Antibody recognition of the ribonuclease P protein component

A glutamate sits in a loop just past the last helix of the target, the ribonuclease P protein component from the Terrabacteria group. The binder, an antibody Fv, reaches it with both chains. Nothing here is assayed: all structures and effects on binding are model predictions.

Target: MLPKHNRLRRSRDFSAVYRQGRKAVSAHLVVRVWALPAQSGPAGDRPAGPSPHNASQPGPQIGIVVSLKVHKRAVVRNRLKRRVRAALRTLLPRLHPALWVVINLRPEATQCEYGEFLRELEQLFTTLEVLHGHS

Starting antibody: VH: EVQLQQSGPDLVKPGASVKISCKTSGYNFNEGSIHWVKQSHGKSLEWIGGINLQFGTISYNQKFKDKATMTVDKSSSTGYMELRSLTSEDSAVYYCTRSVLDEETTRTIFYWGQGTLVTVSS VL: DIQMTQTTSSLSASLGDRVTITCSASQGVSKHLNWYQQKPDGTVKLLIYYISNLQSGVPSRFSGSGSGTDYSLTISNLEPEDIATYYCQQKSSSGLTFGGGTKLEIK

Predicted structure:
């Protein structure tokens, strides 16, 4: 499971990522990422995205979406979400901290295992240039 | 159309510094990365480092971390690389290259500057 | 760090030939594998990105293939303007790494 502070929750924050974010696509995933430029704004600017001025920025905030188009049964959709979360835990330390991420599973993902999700997420995050280098 | 225009060739003395510019156009300067590449005469391409334009994070090839300093000026859409403490081994052509995300294919592609010859003469 | 190796540093071929240039990685690369052409005047252009995708304006006689650690660039019908040095390159979160290059000469 992802820690609570790494979960994107509000519907308007999902909408901001869909409108503003950059997109990359793989065989089984669509990933969108968004970050605002480093700029201080008035207090209470809600859909402003991640702010580098927050003293304890907890890391990236990530939403995982598995629609009914992927599978009709909630038990299957939740299993797929858990597999994606497991892959994200491996990549989480390498992601830029001031980032909102939305991950949509494509209908073809119904049989995907952890390893496929991990490879594709790393591929997509490299495309979007949101992973830190090791050094 | 994405274009990169580098500053002209430089002839410099050992021990001095040089600053190369790379002016970009035709794409949003707040996206992608600018990378710098060295090519000594008759040798292959060698990555020096890159700067992420969205986050400002900088990565260096360990070989060059004490030699090169990369910066950007967003108001002029220009990247810079400064090479310091020059020796004859720094004589090379230096390229900038820009990664961009192609929106239709959602793939990263690279555009290149024309190169800048730096000659360090004793 | 991923090391890229082009074991053939120089290659001669005749006009009209099919030419294959190879590139090996020290470990698997995620689909971020590119091919570049460097003309004798120093001009560098992207030919192939993501292993097999042709860059806009590149002739269809160029193609790319491969997976895992082994990759190839193929020119199906060699033309005079193809005299150049060809580099493979990978992109990862750690940066870019280039192969040593393969210089193509035409007999």
């Amino acid at each position: 499971m992802l820690p609570k502070h790494n979960r994107l929750r509000r519907s308007r924050d999902f909408s901001a990522v869909y409108r503003q974010g950059r997109k990359a696509v793989s065989a089984h995933l669509v990933v969108r990422v968004w970050a605002l430029p480093a700029q201080s704004g008035p207090a209470g600017d809600r859909p402003a995205g991640p702010s580098p001025h927050n003293a304890s920025q907890p890391g990236p905030q990530i939403g995982i979406v598995v629609s009914l188009k992927v599978h009709k049964r909630a038990v299957v959709r939740n299993r797929l979400k858990r597999r994606v979360r497991a892959a994200l835990r491996t990549l989480l330390p390498r992601l830029h901290p001031a980032l909102w991420v939305v991950i949509n599973l494509r209908p073809e993902a119904t049989q995907c295992e952890y390893g496929e999700f991990l490879r594709e997420l790393e591929q997509l995050f490299t495309t979007l240039e949101v992973l830190h280098g090791h050094s | 159309e994405v274009q990169l225009q580098q500053s002209g060739p430089d002839l410099v003395k050992p021990g001095a510094s040089v600053k190369i510019s790379c002016k970009t156009s035709g794409y949003n300067f707040n996206e992608g990365s600018i990378h710098w590449v060295k090519q000594s005469h008759g040798k292959s391409l060698e990555w020096i480092g890159g700067i992420n334009l969205q986050f400002g994070t900088i990565s260096y090839n360990q070989k060059f971390k004490d030699k090169a300093t990369m910066t950007v000026d967003k108001s002029s859409s220009t990247g810079y690389m400064e090479l310091r403490s020059l020796t004859s081994e720094d004589s090379a052509v230096y390229y900038c290259t820009r990664s961009v995300l192609d929106e239709e294919t959602t793939r990263t592609i690279f555009y290149w500057g024309q190169g800048t010859l730096v000659t360090v003469s004793s | 760090d991923i090391q890229m190796t082009q074991t053939t540093s120089s290659l001669s071929a005749s006009l009209g030939d099919r030419v294959t240039i190879t590139c090996s990685a020290s470990q698997g690369v995620s689909k971020h594998l590119n091919w570049y052409q460097q003309k004798p005047d120093g001009t560098v252009k992207l030919l192939i990105y993501y292993i097999s995708n042709l860059q806009s304006g590149v002739p269809s006689r160029f193609s790319g293939s491969g997976s895992g650690t082994d990759y190839s660039l193929t020119i199906s019908n060699l033309e005079p303007e193809d005299i150049a040095t060809y580099y493979c390159q990978q992109k990862s979160s750690s940066g870019l790494t280039f192969g040593g290059g393969t210089k193509l000469e035409i007999k």

Numbering is sequential along each chain. The glutamate is target Glu129, initially hydrogen-bonded by heavy-chain Ser33, Asn52 and Ser99. Each round edits the best design so far, the baseline.

Round 1 combines heavy-chain Q54R and light-chain K91L. Gln54 hydrogen-bonds to target Arg22, while Lys91 binds the target's Thr126 backbone and forms a salt bridge with Glu129. Predicted binding goes up, and both edits enter the baseline. Arg54 makes a backbone-to-backbone hydrogen bond with target Ala38, although its charge lies near Arg22. Leu91 only rests against Thr126, and heavy-chain Ser33 loses its backbone bond to Glu129. The new bond may help, but the contacts do not readily explain the gain.

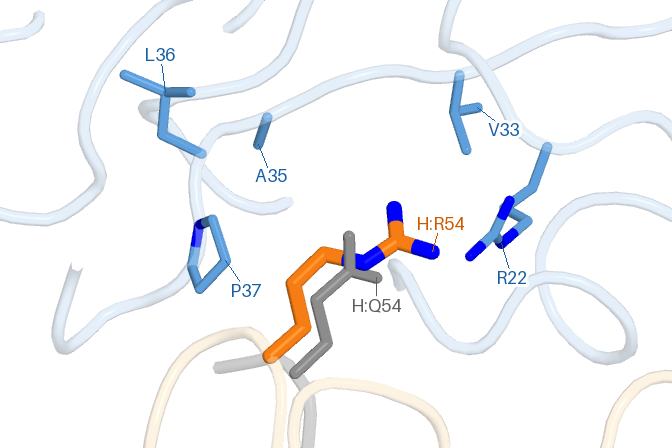
Heavy-chain Q54R near target Arg22, Ala35 and Pro37, with the old side chain gray, the new one orange and target residues blue. Here and below, any dashes link polar atoms that lie close in one sampled model; some don't hold up in repeat predictions, and the text doesn't count them.

Round 2 makes heavy-chain S33N and T106D. Ser33 bonds to target Glu129; Thr106 lies against the target strand at Lys23 and Ala24 and bonds to the Val25 backbone. Under these edits, predicted binding is far worse. No reliable pose emerges. Asparagine may crowd the glutamate, or aspartate may be costly to bury against the strand.

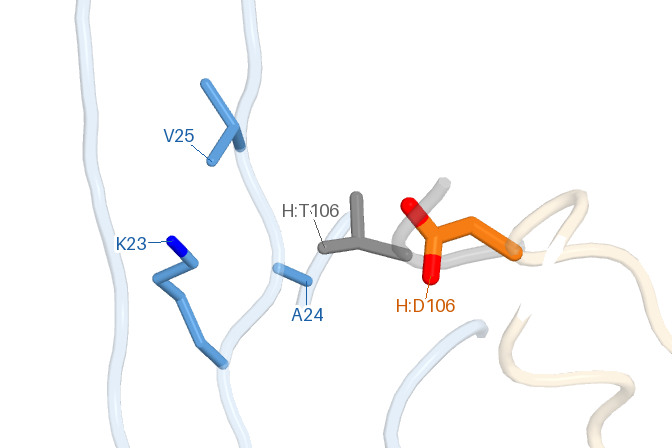
Heavy-chain T106D beside target Lys23, Ala24 and Val25.

Round 3 tries heavy-chain F55W and T108D. Phe55 nestles among target Ala35, Pro52, His96, Leu99 and Val130, and Thr108 bonds to the target's Thr127 backbone. In this variant, the modelled interaction is greatly weakened. Its placement is uncertain, but tryptophan may be too bulky, and aspartate cannot normally donate a side-chain hydrogen bond to a backbone carbonyl.

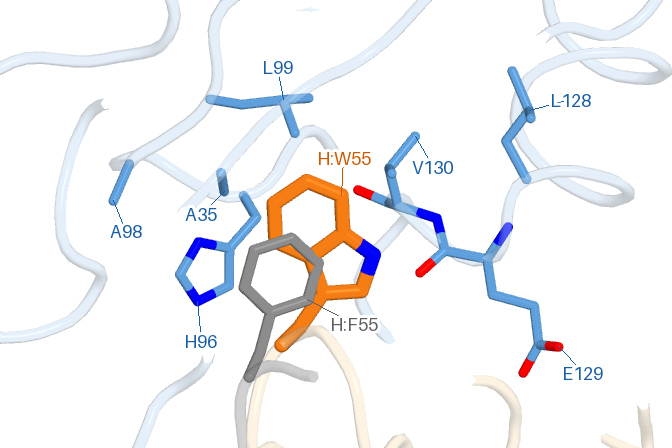
Heavy-chain F55W, laid onto the baseline pose, among target Ala35, His96 and Val130.

Round 4 pairs heavy-chain F55W, at the same largely nonpolar patch, with T106A, at the strand contact. Computed binding goes down sharply. Trp55 retains most of the packing and adds a bond to the target's Glu129 backbone, while Ala106 touches only Ala24. The lost strand contacts or the larger ring could be responsible; an extra hydrogen bond evidently guarantees nothing.

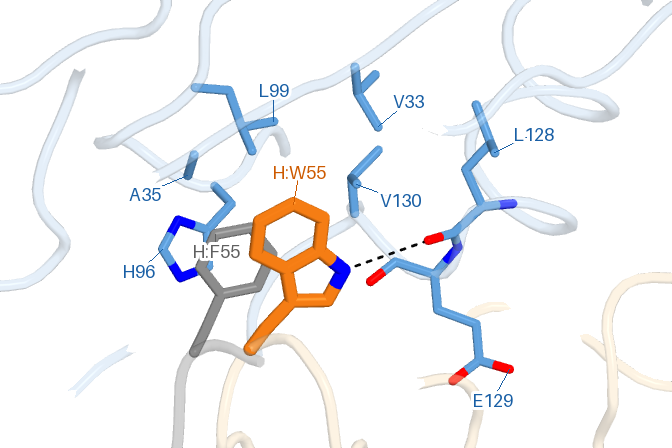
Heavy-chain F55W with target Ala35, His96, Glu129 and Val130.

Round 5 makes heavy-chain G32A and S33R. Gly32 grazes target Glu129, and Ser33 bonds to it. Binding is expected to be much worse. Ala32 has no lasting contact, while Arg33 forms a salt bridge with Glu129 and reaches the Thr127 backbone. The pose shifts, making new contacts but separating heavy-chain Glu31 from target Arg22 and Phe55 from target His96. Added bulk probably displaces the antibody despite the complementary charge.

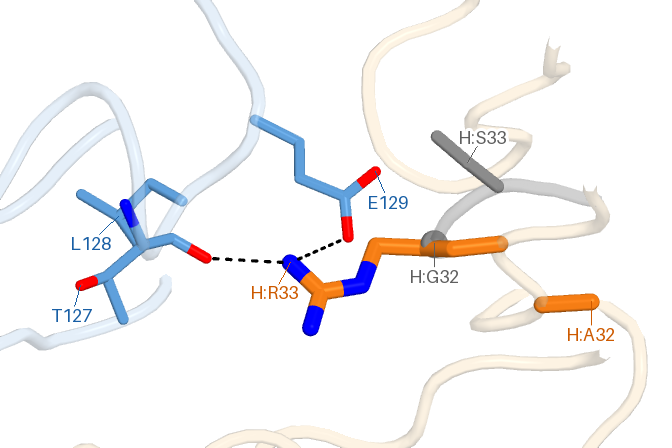
Heavy-chain S33R and G32A near target Thr127, Leu128 and Glu129.

Round 6 introduces heavy-chain G32Y and S99Q, replacing the glycine that skirts target Glu129 and another serine bonded to it. The predicted interaction is severely weakened. The complex cannot be modelled with confidence. Both replacements are larger, again suggesting little spare room around the glutamate.

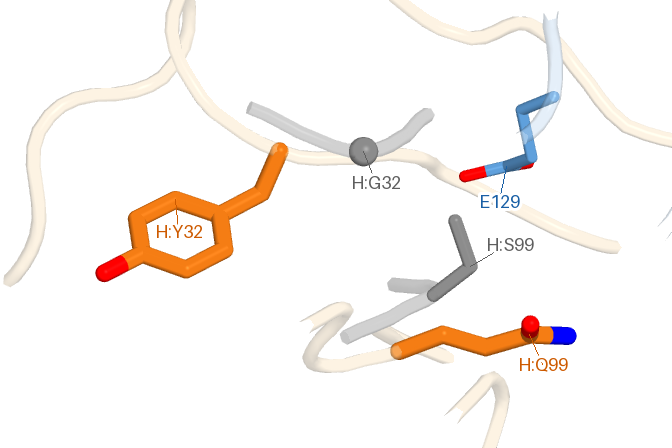
Heavy-chain S99Q and G32Y beside target Glu129.

Round 7 joins heavy-chain N30T with light-chain S93L. Asn30 touches target Pro37; Ser93 bonds to target Arg94 and contacts Leu131. Modelled binding drops steeply. Thr30 makes no consistent contact, and Leu93 keeps Leu131 but has no hydroxyl to offer Arg94. Either loss could account for the decline.

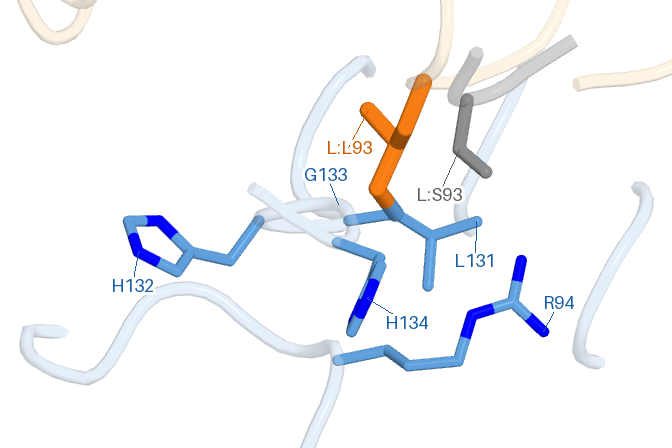
Light-chain S93L near target Arg94 and Leu131.

Round 8 makes heavy-chain R54P and F55L. Arg54 supplies the backbone bond to target Ala38, and Phe55 covers the patch around His96. Under this pair, predicted binding is far worse. No dependable pose is found. Proline lacks a backbone NH and restricts loop shape, so it may disrupt that bond, though the leucine's share cannot be separated.

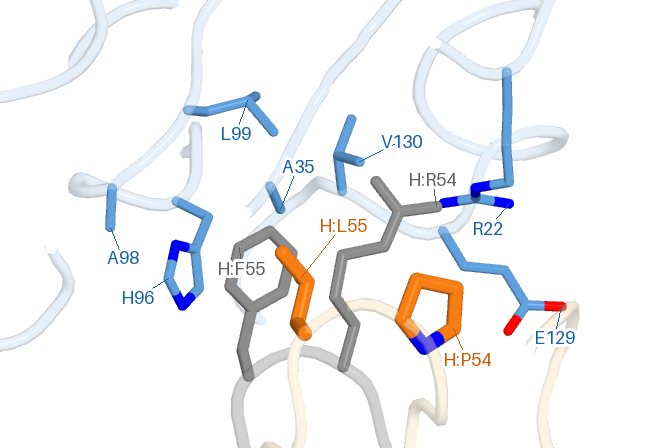
Heavy-chain F55L and R54P near target Arg22, Ala35, His96 and Val130.

Round 9 combines heavy-chain T106V and light-chain Y50F. Thr106 holds the target strand, and Tyr50 bonds to target Gln123. The computed interaction is weakened. Val106 touches only Ala24, Phe50 merely leans on Gln123, and heavy-chain Glu103 loses a salt bridge with target Arg22. Each edit roughly preserves shape while removing a hydroxyl, which points to lost polar contacts.

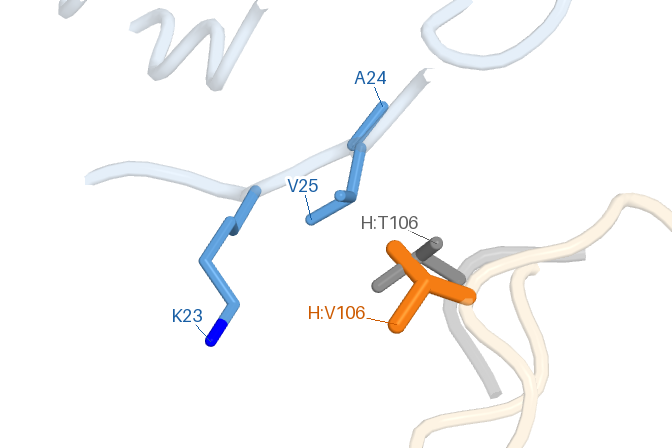
Heavy-chain T106V against target Lys23, Ala24 and Val25.

Round 10 tries heavy-chain R54T and F55S, again at the residues meeting target Ala38 and the His96 patch. Predicted binding goes down a long way. The pose is unresolved. Serine probably offers too little nonpolar surface, and threonine lacks arginine's reach.

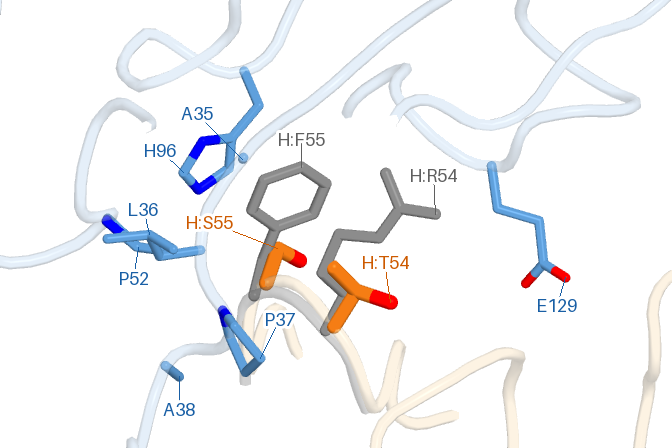
Heavy-chain F55S and R54T, laid onto the baseline pose, near target Ala35, Ala38 and His96.

Round 11 pairs heavy-chain T108E with light-chain S92Y. Thr108 bonds to the target's Thr127 backbone, and Ser92 brushes Thr126. Expected binding is much worse. No trustworthy arrangement appears. Like aspartate, glutamate is a poor partner for a backbone carbonyl, while tyrosine may crowd the target helix.

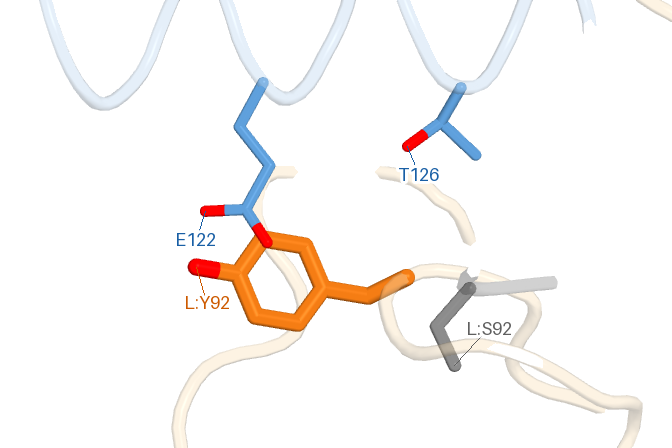
Light-chain S92Y, laid onto the baseline pose, beside target Glu122 and Thr126.

Round 12 makes heavy-chain F55L and T108N, at the contacts with the target's His96 patch and Thr127 backbone. In this variant, the predicted interaction is strengthened, and both edits are carried forward. Leu55 touches just His96 and Val130, and heavy-chain Leu101 leaves target Arg22. Asn108 keeps the backbone bond and also packs against Thr127, plausibly because a neutral amide can donate where the acids could not. Neither edit is isolated, but leucine's acceptance here casts suspicion on the proline in round 8.

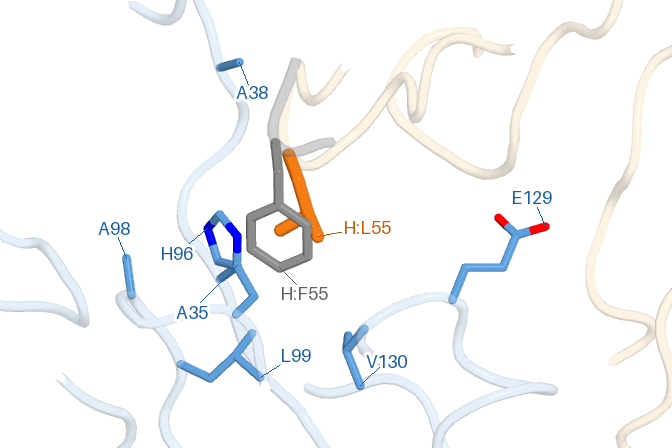
Heavy-chain F55L among target Ala35, His96, Leu99 and Val130.

Round 13 introduces heavy-chain G32A and R54G. Gly32 lies at the edge of target Glu129; Arg54 now bonds to the target backbone at Ala35 and Ala38 and rests on Pro37. Computed binding goes down. Ala32 only grazes target Arg22, and Gly54 makes no stable contact. The pose moves, gaining contacts at target Ala35, Leu128 and Glu129 but losing others at Pro37, Ala38 and His96. Arg54 may anchor this edge, although G32A also accompanied the shift in round 5.

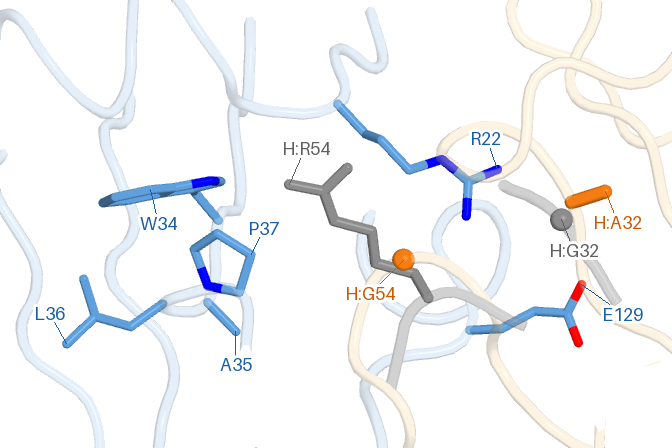
Heavy-chain R54G and G32A near target Arg22, Ala35, Pro37 and Glu129.

Round 14 combines heavy-chain I34L and light-chain L91K. Ile34 has no regular contact with the target, and Leu91 touches Thr126. Under these edits, predicted binding is better, and both are kept. Leu34 stays out of contact, while Lys91 regains the Thr126 backbone bond and the Glu129 salt bridge. Heavy-chain Arg107 takes over the bond to target Val25 from Thr106, which also leaves Ala24. The restored charge pair is the likeliest cause, hinting that round 1 gained despite K91L, though Leu34 could act indirectly.

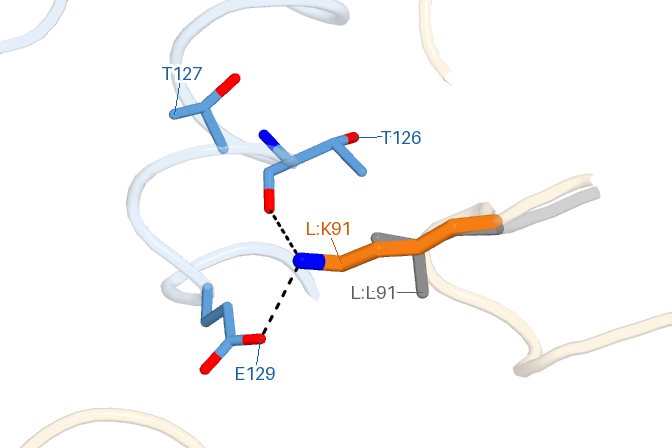
Light-chain L91K with target Thr126, Thr127 and Glu129.

This design is the best overall, with a confidently modelled interface and far better predicted binding than the start. It carries heavy-chain I34L, Q54R, F55L and T108N, and the original light chain.

Final antibody: VH: EVQLQQSGPDLVKPGASVKISCKTSGYNFNEGSLHWVKQSHGKSLEWIGGINLRLGTISYNQKFKDKATMTVDKSSSTGYMELRSLTSEDSAVYYCTRSVLDEETTRNIFYWGQGTLVTVSS VL: DIQMTQTTSSLSASLGDRVTITCSASQGVSKHLNWYQQKPDGTVKLLIYYISNLQSGVPSRFSGSGSGTDYSLTISNLEPEDIATYYCQQKSSSGLTFGGGTKLEIK

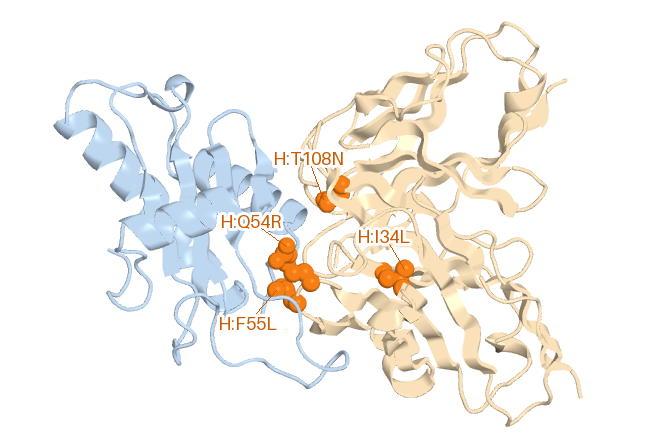
The final complex, target pale blue and antibody pale orange, with side chains that differ from the start as orange spheres.

The predictions favor surrounding target Glu129 with compact hydrogen-bond donors, heavy-chain Ser33, Asn52 and Ser99, and the positive charge of light-chain Lys91. The target's Thr127 backbone suits a neutral donor such as heavy-chain Asn108, the His96 patch a moderately sized nonpolar residue such as heavy-chain Leu55, and the loop from Ala35 to Ala38 the long side chain of heavy-chain Arg54. Light-chain His32, Tyr50 and Ser93 supply polar contacts to target Thr127 and Arg94, while heavy-chain Glu31 pairs with target Arg22.

The predictions disfavor added bulk at heavy-chain 32, 33 and 99, acids at 108, tryptophan or serine at 55, and replacing Arg54 or Thr106. They also discourage removing the hydroxyls at light-chain 50 and 93. Since every edit is made with a partner, these preferences remain inferences.